# Mutations in a minibinder designed against large ribosomal subunit protein uL11

Target, large ribosomal subunit protein uL11: MAETVEVLVPGGRATAGPPLGPALGPLGINVKAVVDDINKKTAEFNGMSVPVTVMVDDKKNVTLTVGIPPTTALVMKEAGVEKGSGTPNTQAVGNLPLEAVIRIAKMKMESMLSYDLKTAAKEVMGTCVSVGVTVEGKTAKQAIAAVNAGEWDEQLA

Starting minibinder: MSPREVRREFIRELLEFRREVLEKIRREGASEDLVFLLKGLYNMRENVYLMYEYYLENGDARPFYFMVRVYRRRIRRAKRKLRQ

The predicted pose of the binder on its target:
């Protein structure tokens, strides 16, 4: 029988203290080794909250699954902002070039049922509306309209 | 009891049980279950030291005490099973 623990960790900066140590210790595995492996697998996220699933089988083999951070966290990281999604009717707190939107969209497509980069990019832009981030200097709503009008079709093919 | 005293007592208890497991292996041979038990005891020791180091660095012994409590219960269960 496999046991599964899901935790949020600061990418690359997980520690053996709470919540990981107390969550993992009762599973009978080597906590330090698992924390070290988590940090190797999440190094690219540099402090962002990352969902990690730890699965331990009957023979105490450990399998780690690294989830993708929420789109809001990815948008905020790419735009260089610390504060976003809680502010209604926000003035712009940052800007994303189309290339950054495409990077996020492609990362999220791996976990989505979407087969279309254009649709995935609009979903990222929808998150930009909520966070208060502009896209290519336009409001995120204007960027979505530009996508719908075909302005970036070559890049979003 | 202080975290240092608890650690010392737990490690003594763990090593005594490890000797009991090794004696059973000597008499009866190593089964897969006995080998996994030894691996578990090794991990318990390592994790207890890890939580003790956390206590030294942060001044919070609660994760350490929690881990020792969990492991003492597991050792008690394992002792009963081993002696059947």
């Amino acid at each position: 029988m496999a046991e599964t623990v899901e935790v949020l960790v600061p990418g690359g900066r997980a520690t053996a203290g709470p919540p990981l140590g107390p969550a993992l210790g009762p599973l009978g595995i080597n906590v330090k080794a698992v924390v070290d492996d988590i940090n190797k697998k999440t190094a690219e996220f540099n402090g962002m909250s990352v969902p990690v699933t730890v699965m331990v089988d009957d023979k105490k083999n450990v399998t780690l699954t690294v989830g993708i951070p929420p789109t809001t966290a990815l948008v905020m990281k790419e735009a260089g902002v610390e504060k976003g999604s809680g502010t209604p009717n926000t003035q712009a707190v940052g800007n994303l070039p189309l290339e950054a939107v495409i990077r996020i969209a492609k990362m999220k497509m791996e976990s989505m049922l979407s087969y279309d980069l254009k649709t995935a990019a609009k979903e990222v832009m929808g998150t930009c509306v909520s966070v208060g981030v502009t896209v290519e200097g336009k409001t995120a709503k204007q960027a979505i309209a530009a996508v719908n009008a075909g302005e970036w079709d070559e890049q979003l093919a | 009891m202080s975290p240092r005293e608890v650690r010392r007592e737990f490690i003594r208890e763990l090593l005594e049980f490890r000797r009991e497991v090794l004696e059973k292996i000597r008499r009866e041979g190593a089964s897969e279950d006995l080998v996994f038990l030894l691996k578990g005891l090794y991990n318990m020791r390592e994790n207890v030291y890890l939580m003790y180091e956390y206590y030294l660095e942060n001044g919070d012994a609660r994760p350490f005490y929690f881990m020792v409590r969990v492991y003492r219960r597991r050792i008690r269960r394992a002792k009963r099973k081993l002696r059947q």

All structures and binding effects described here were computed, and none was measured.

(1) Mutant p.Phe36His behaved in the prediction as a binder equivalent to the template (the best design so far, here the starting sequence). Phe36, in binder helix 2, lay against target Lys59, and histidine did the same. A smaller, more polar ring therefore seemed an adequate partner for this loop lysine. The template was unchanged.

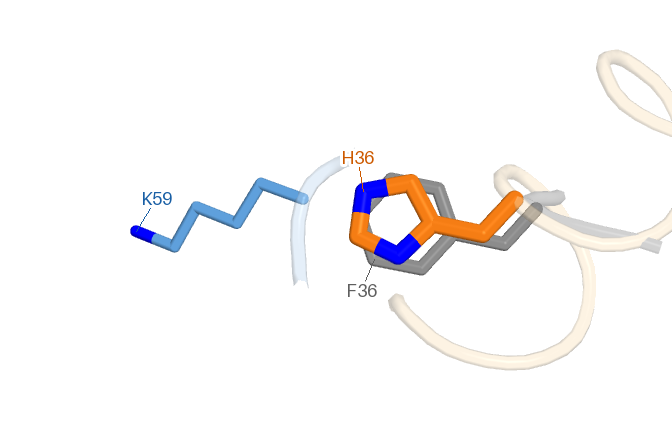
Binder mutation p.Phe36His beside target Lys59, with the old side chain in gray, the new one in orange and the target in blue. In every panel, a dashed line is a polar contact in that particular model; the description keeps to bonds found in a majority of the models.

(2) The pair p.Glu46Thr/p.Val70Thr amounted to a large downgrade in predicted binding. In the template, Glu46 of helix 2 only grazed target Asn30, while Val70 of helix 3 rested on target Pro26. The mutant could not be placed reliably on the target, so its contacts were unknown. Threonine puts a hydroxyl where valine has a methyl, which may suit a proline ring poorly, but neither mutation was tested alone. Both were discarded.

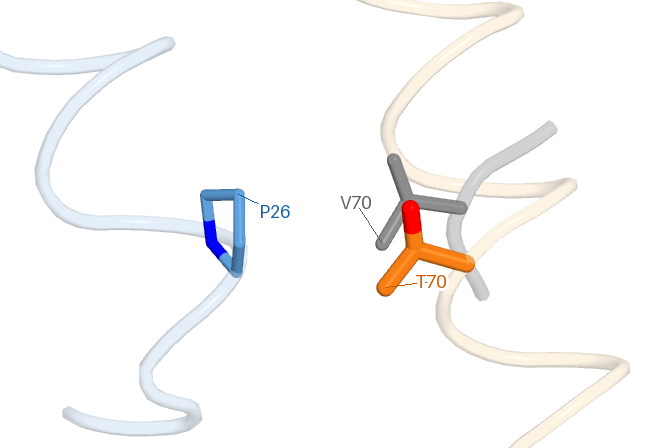
Binder mutation p.Val70Thr, shown with target Pro26.

(3) Carrying p.Met67Leu/p.Arg74Gln, the binder was predicted to bind better than the template. Both positions lie in helix 3. Met67 had contacted target Gly25, and leucine extended that contact to Pro26. Gln74 preserved the arginine's hydrogen bond to the Pro26 backbone, although it no longer packed against that residue. The branched leucine may have fitted this glycine- and proline-rich helix more closely, with a neutral amide sufficing as the donor, but their contributions could not be separated. This mutant became the template.

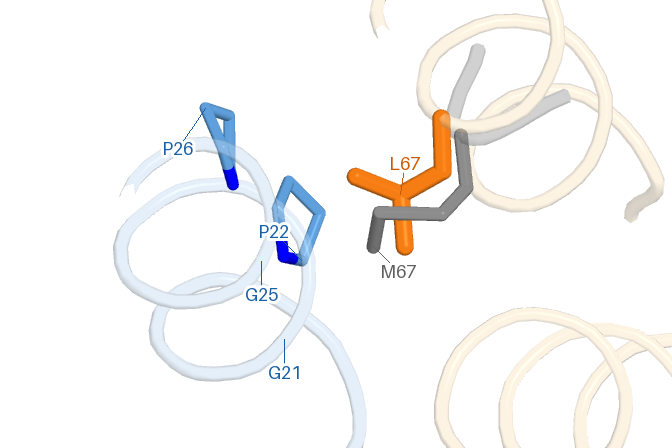
Binder mutation p.Met67Leu, shown with target Gly21, Pro22, Gly25 and Pro26.

(4) Mutant p.Gly40Ile was evaluated and was computed to bind about as strongly as the template. Gly40, in helix 2, had only a marginal contact with target Gly28, whereas isoleucine reached target Lys60. There was evidently room for a side chain, but added nonpolar contact with a flexible lysine appeared to be worth little. Glycine was retained.

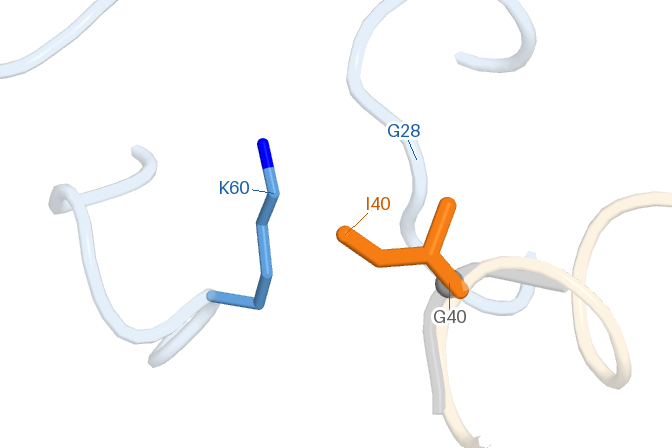
Binder mutation p.Gly40Ile, shown with target Gly28 and Lys60.

(5) Mutant p.Phe66Tyr behaved as the template's equal in modelled binding. Either ring at this helix 3 position lay against target Pro22 and Pro26. Aromatic faces pair well with proline rings, and the extra hydroxyl apparently neither disturbed nor strengthened the arrangement. Phenylalanine was kept.

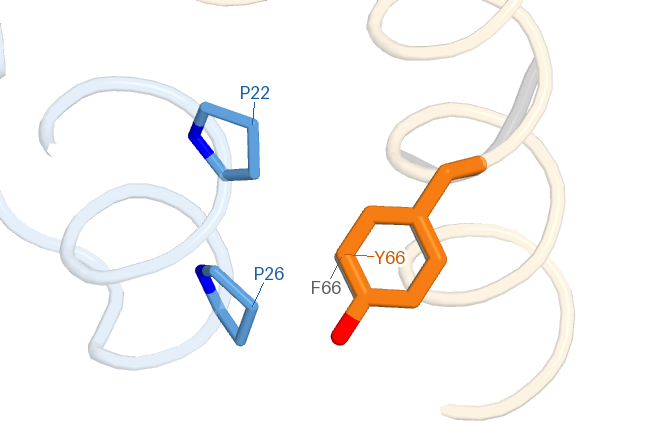
Binder mutation p.Phe66Tyr, shown with target Pro22 and Pro26.

(6) Mutation p.Phe36Thr represented an upgrade to predicted binding. Phenylalanine had touched only target Lys59, but threonine contacted Lys60 as well. Elsewhere on helix 2, binder Glu32 came against Lys59, and binder Lys39 gained hydrogen bonds to the backbones of both target lysines. Since histidine had made no appreciable difference, removing the ring may have been what let the helix settle against this part of the target. The mutation was carried into the new template.

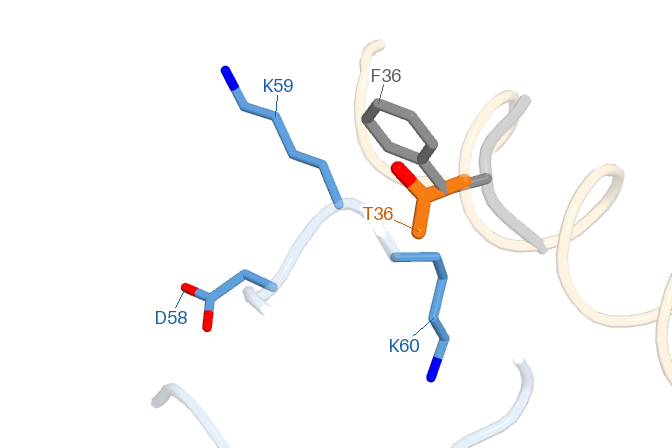
Binder mutation p.Phe36Thr, shown with target Asp58, Lys59 and Lys60.

(7) With p.Val35Leu/p.Gly40Ile, the binder was expected to bind much like the template. Binder position 35, in helix 2, made no consistent contact with the target as either valine or leucine. Ile40 again exchanged the glancing contact with target Gly28 for one with Lys60. The leucine probably had little opportunity to influence the interface, and neither mutation was adopted.

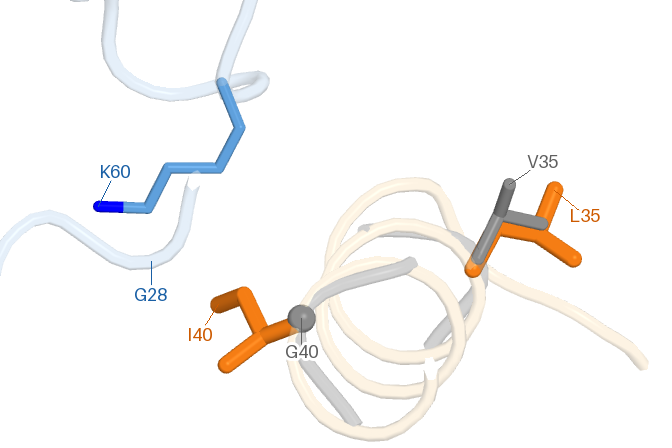
Binder mutations p.Val35Leu/p.Gly40Ile, shown with target Gly28 and Lys60.

(8) Mutation p.Gly40Ile was evaluated alone on the Thr36 template, and predicted binding was about as strong as without it. Isoleucine once more lay against target Lys60, where glycine had merely brushed Gly28. The similar results with Phe36 and Thr36 suggested that position 40 accepted bulk without profiting from it. The template stood.

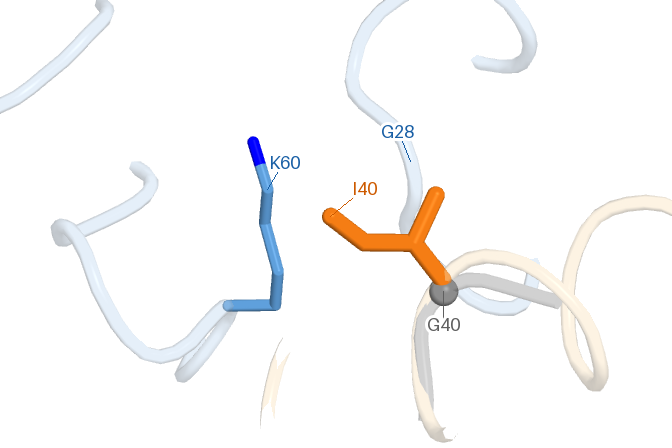
Binder mutation p.Gly40Ile near target Gly28 and Lys60.

(9) Mutant p.Pro63Arg behaved computationally as a severely compromised binder. Pro63, in helix 3, had rested on target Pro18. Arginine kept that contact and reached target Pro22, but binder Phe66 lost Pro22 and binder Leu67 lost Pro26. The long, charged side chain may have displaced its neighbors from their nonpolar partners, and proline may also have helped to shape the start of the helix. The mutation was rejected.

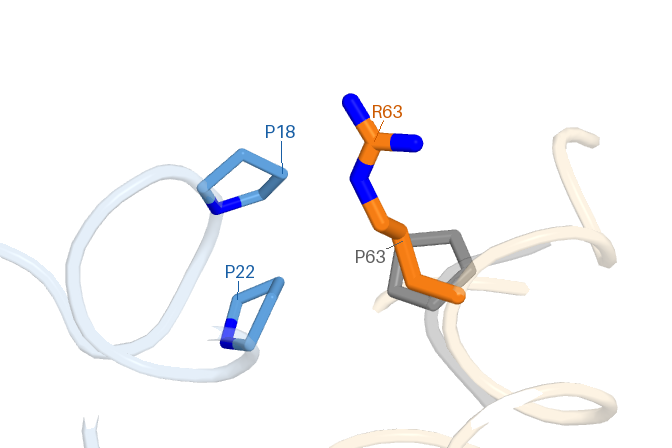
Binder mutation p.Pro63Arg, shown with target Pro18 and Pro22.

(10) The pair p.Phe66Leu/p.Leu67Gly constituted a major downgrade to modelled binding. Phe66 had covered target Pro22 and Pro26, and Leu67 had covered Gly25 and Pro26. Neither replacement held a lasting contact, and binder Met51 also lost target Gly21. The smaller residues probably left the target helix uncovered, and glycine may have destabilized binder helix 3, although the loss could not be assigned to either mutation. The template was retained.

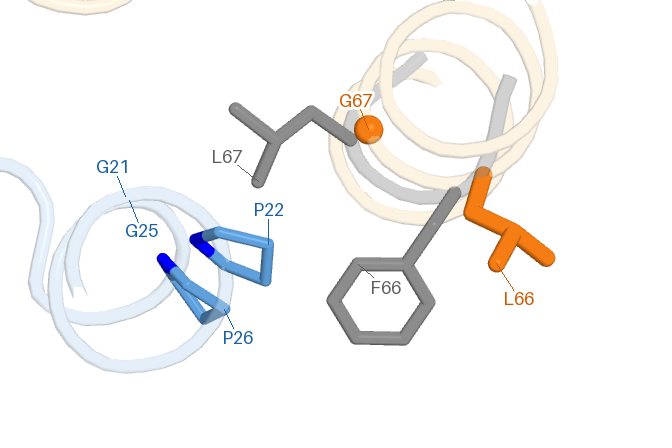
Binder mutations p.Phe66Leu/p.Leu67Gly, shown with target Gly21, Pro22, Gly25 and Pro26.

(11) Carrying p.Asn47Asp, the binder was predicted to bind far worse than the template. Asn47, in helix 2, had hydrogen-bonded to the backbones of target Ile29 and Val31 while also packing against Val31. No dependable binding arrangement emerged for the aspartate mutant. The side chains are nearly identical in size, so the likely cause was chemical: an amide both donates and accepts hydrogen bonds, whereas a carboxylate only accepts them and is costly to bury. Asparagine was kept.

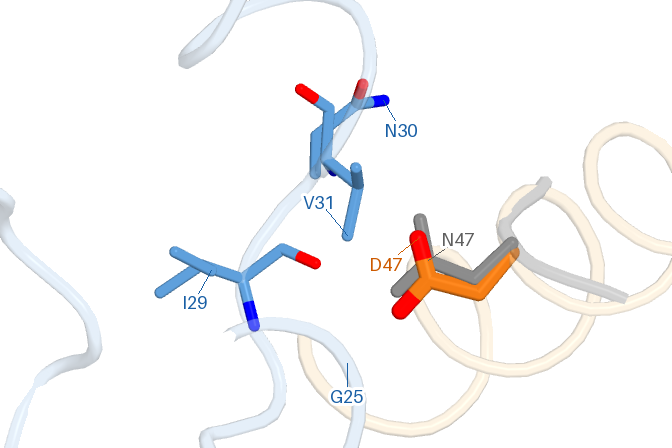
Binder mutation p.Asn47Asp, with the mutant superimposed on the template's pose, shown with target Gly25, Ile29, Asn30 and Val31.

(12) Mutant p.Leu50Tyr was evaluated and was computed to bind more weakly than the template. At this helix 2 position, leucine and tyrosine both contacted target Ala16, Val31 and Lys32, so the contacts alone did not explain the decline. The site may have preferred a compact, wholly nonpolar side chain to a rigid ring bearing a hydroxyl. The mutation was not carried forward.

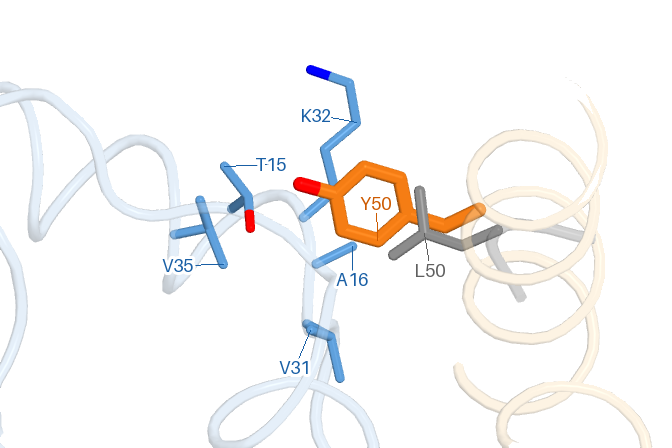
Binder mutation p.Leu50Tyr, shown with target Thr15, Ala16, Val31, Lys32 and Val35.

(13) Mutant p.Lys39Arg/p.Leu50Gln behaved as a compromised binder in the prediction. Arg39 kept the lysine's hydrogen bond to the backbone of target Lys59, but lost both the backbone bond and the packing with Lys60. Gln50 retained target Ala16 and gave up leucine's contacts with Val31 and Lys32. The result was consistent with a nonpolar preference at position 50, though either mutation could have been responsible. Both were dropped.

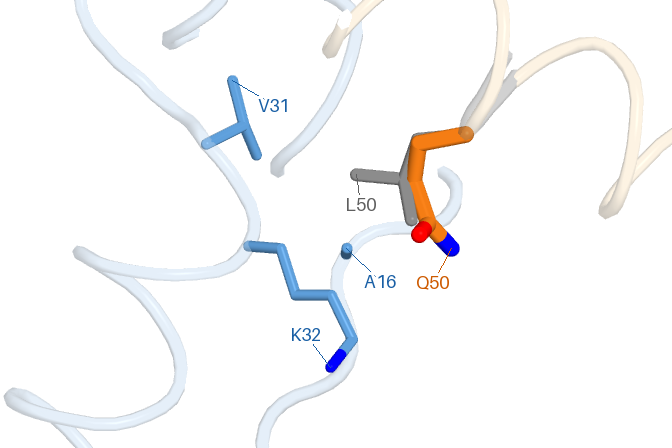
Binder mutation p.Leu50Gln, shown with target Ala16, Val31 and Lys32.

(14) Mutation p.Tyr54Arg was a steep downgrade to expected binding. Tyr54, in helix 2, had lain across target Gly17 and Pro18, whereas arginine only skimmed Gly17. Binder Met51 also lost target Gly21, and binder Pro63 lost Pro18. A flat aromatic ring probably anchored this loop in a way that a flexible, charged chain could not. Tyrosine was retained.

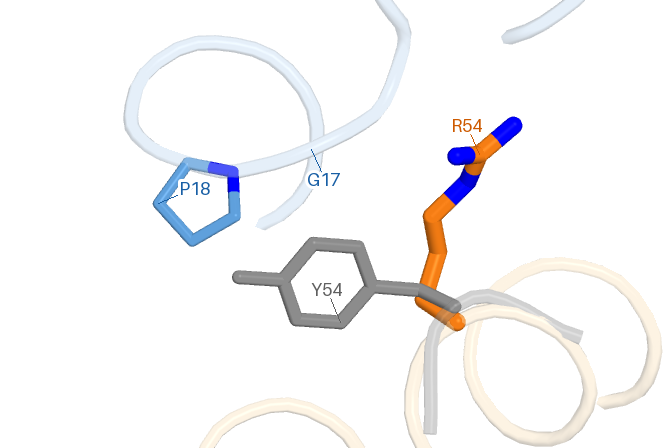
Binder mutation p.Tyr54Arg, shown with target Gly17 and Pro18.

(15) With p.Tyr71Trp, the binder was modelled as binding about as well as the template. Like tyrosine, tryptophan at this helix 3 position lay against target Gly25 and hydrogen-bonded to its backbone. Binder Leu67 gained target Pro22, while binder Lys39 lost its bond to Lys60, Met51 lost Gly21 and Phe66 lost Pro26. Either aromatic donor thus seemed adequate, and these peripheral losses did not in themselves imply weaker predicted binding. The template was unchanged.

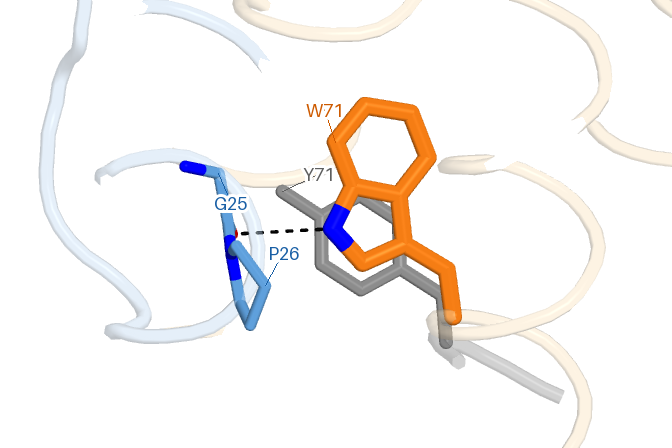
Binder mutation p.Tyr71Trp, shown with target Gly25 and Pro26.

The best design overall was mutant 6, which carried p.Phe36Thr/p.Met67Leu/p.Arg74Gln relative to the start. It was predicted to bind far better than the starting minibinder, and its interface was modelled with confidence.

Final minibinder: MSPREVRREFIRELLEFRREVLEKIRREGASEDLVTLLKGLYNMRENVYLMYEYYLENGDARPFYFLVRVYRRQIRRAKRKLRQ

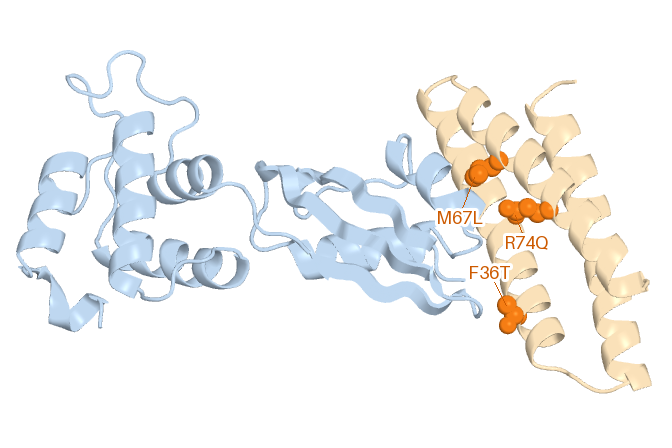
The whole final complex, with the target in pale blue, the binder in pale orange and the side chains that differ from the start as orange spheres.

Taken together, the predictions favored nonpolar cover for the target's glycines and prolines, combined with hydrogen bonds to its exposed backbone. Binder Tyr54 and Pro63 covered target Pro18, and Phe66, Leu67 and Val70 covered the helix bearing Pro22, Gly25 and Pro26. Phenylalanine or tyrosine served at position 66, while leucine was the preferred residue tested at position 50, against target Ala16, Val31 and Lys32.

Among the backbone partners, the amide of binder Asn47 appeared critical opposite target Ile29 and Val31. Binder Asn43, which was never varied, bonded to target Gly28, tyrosine or tryptophan at position 71 to Gly25, and Gln74 to Pro26. Near target Lys59 and Lys60, the models favored a small threonine at position 36, accompanied by backbone bonds from binder Lys39 and a salt bridge between binder Glu32 and Lys59.

Added bulk at binder positions 35 and 40 brought no predicted benefit. The predictions argued against arginine at 54 or 63, aspartate at 47 and tyrosine at 50. They also disfavored shrinking 66 and 67 together, paired threonines at 46 and 70, and arginine at 39 combined with glutamine at 50.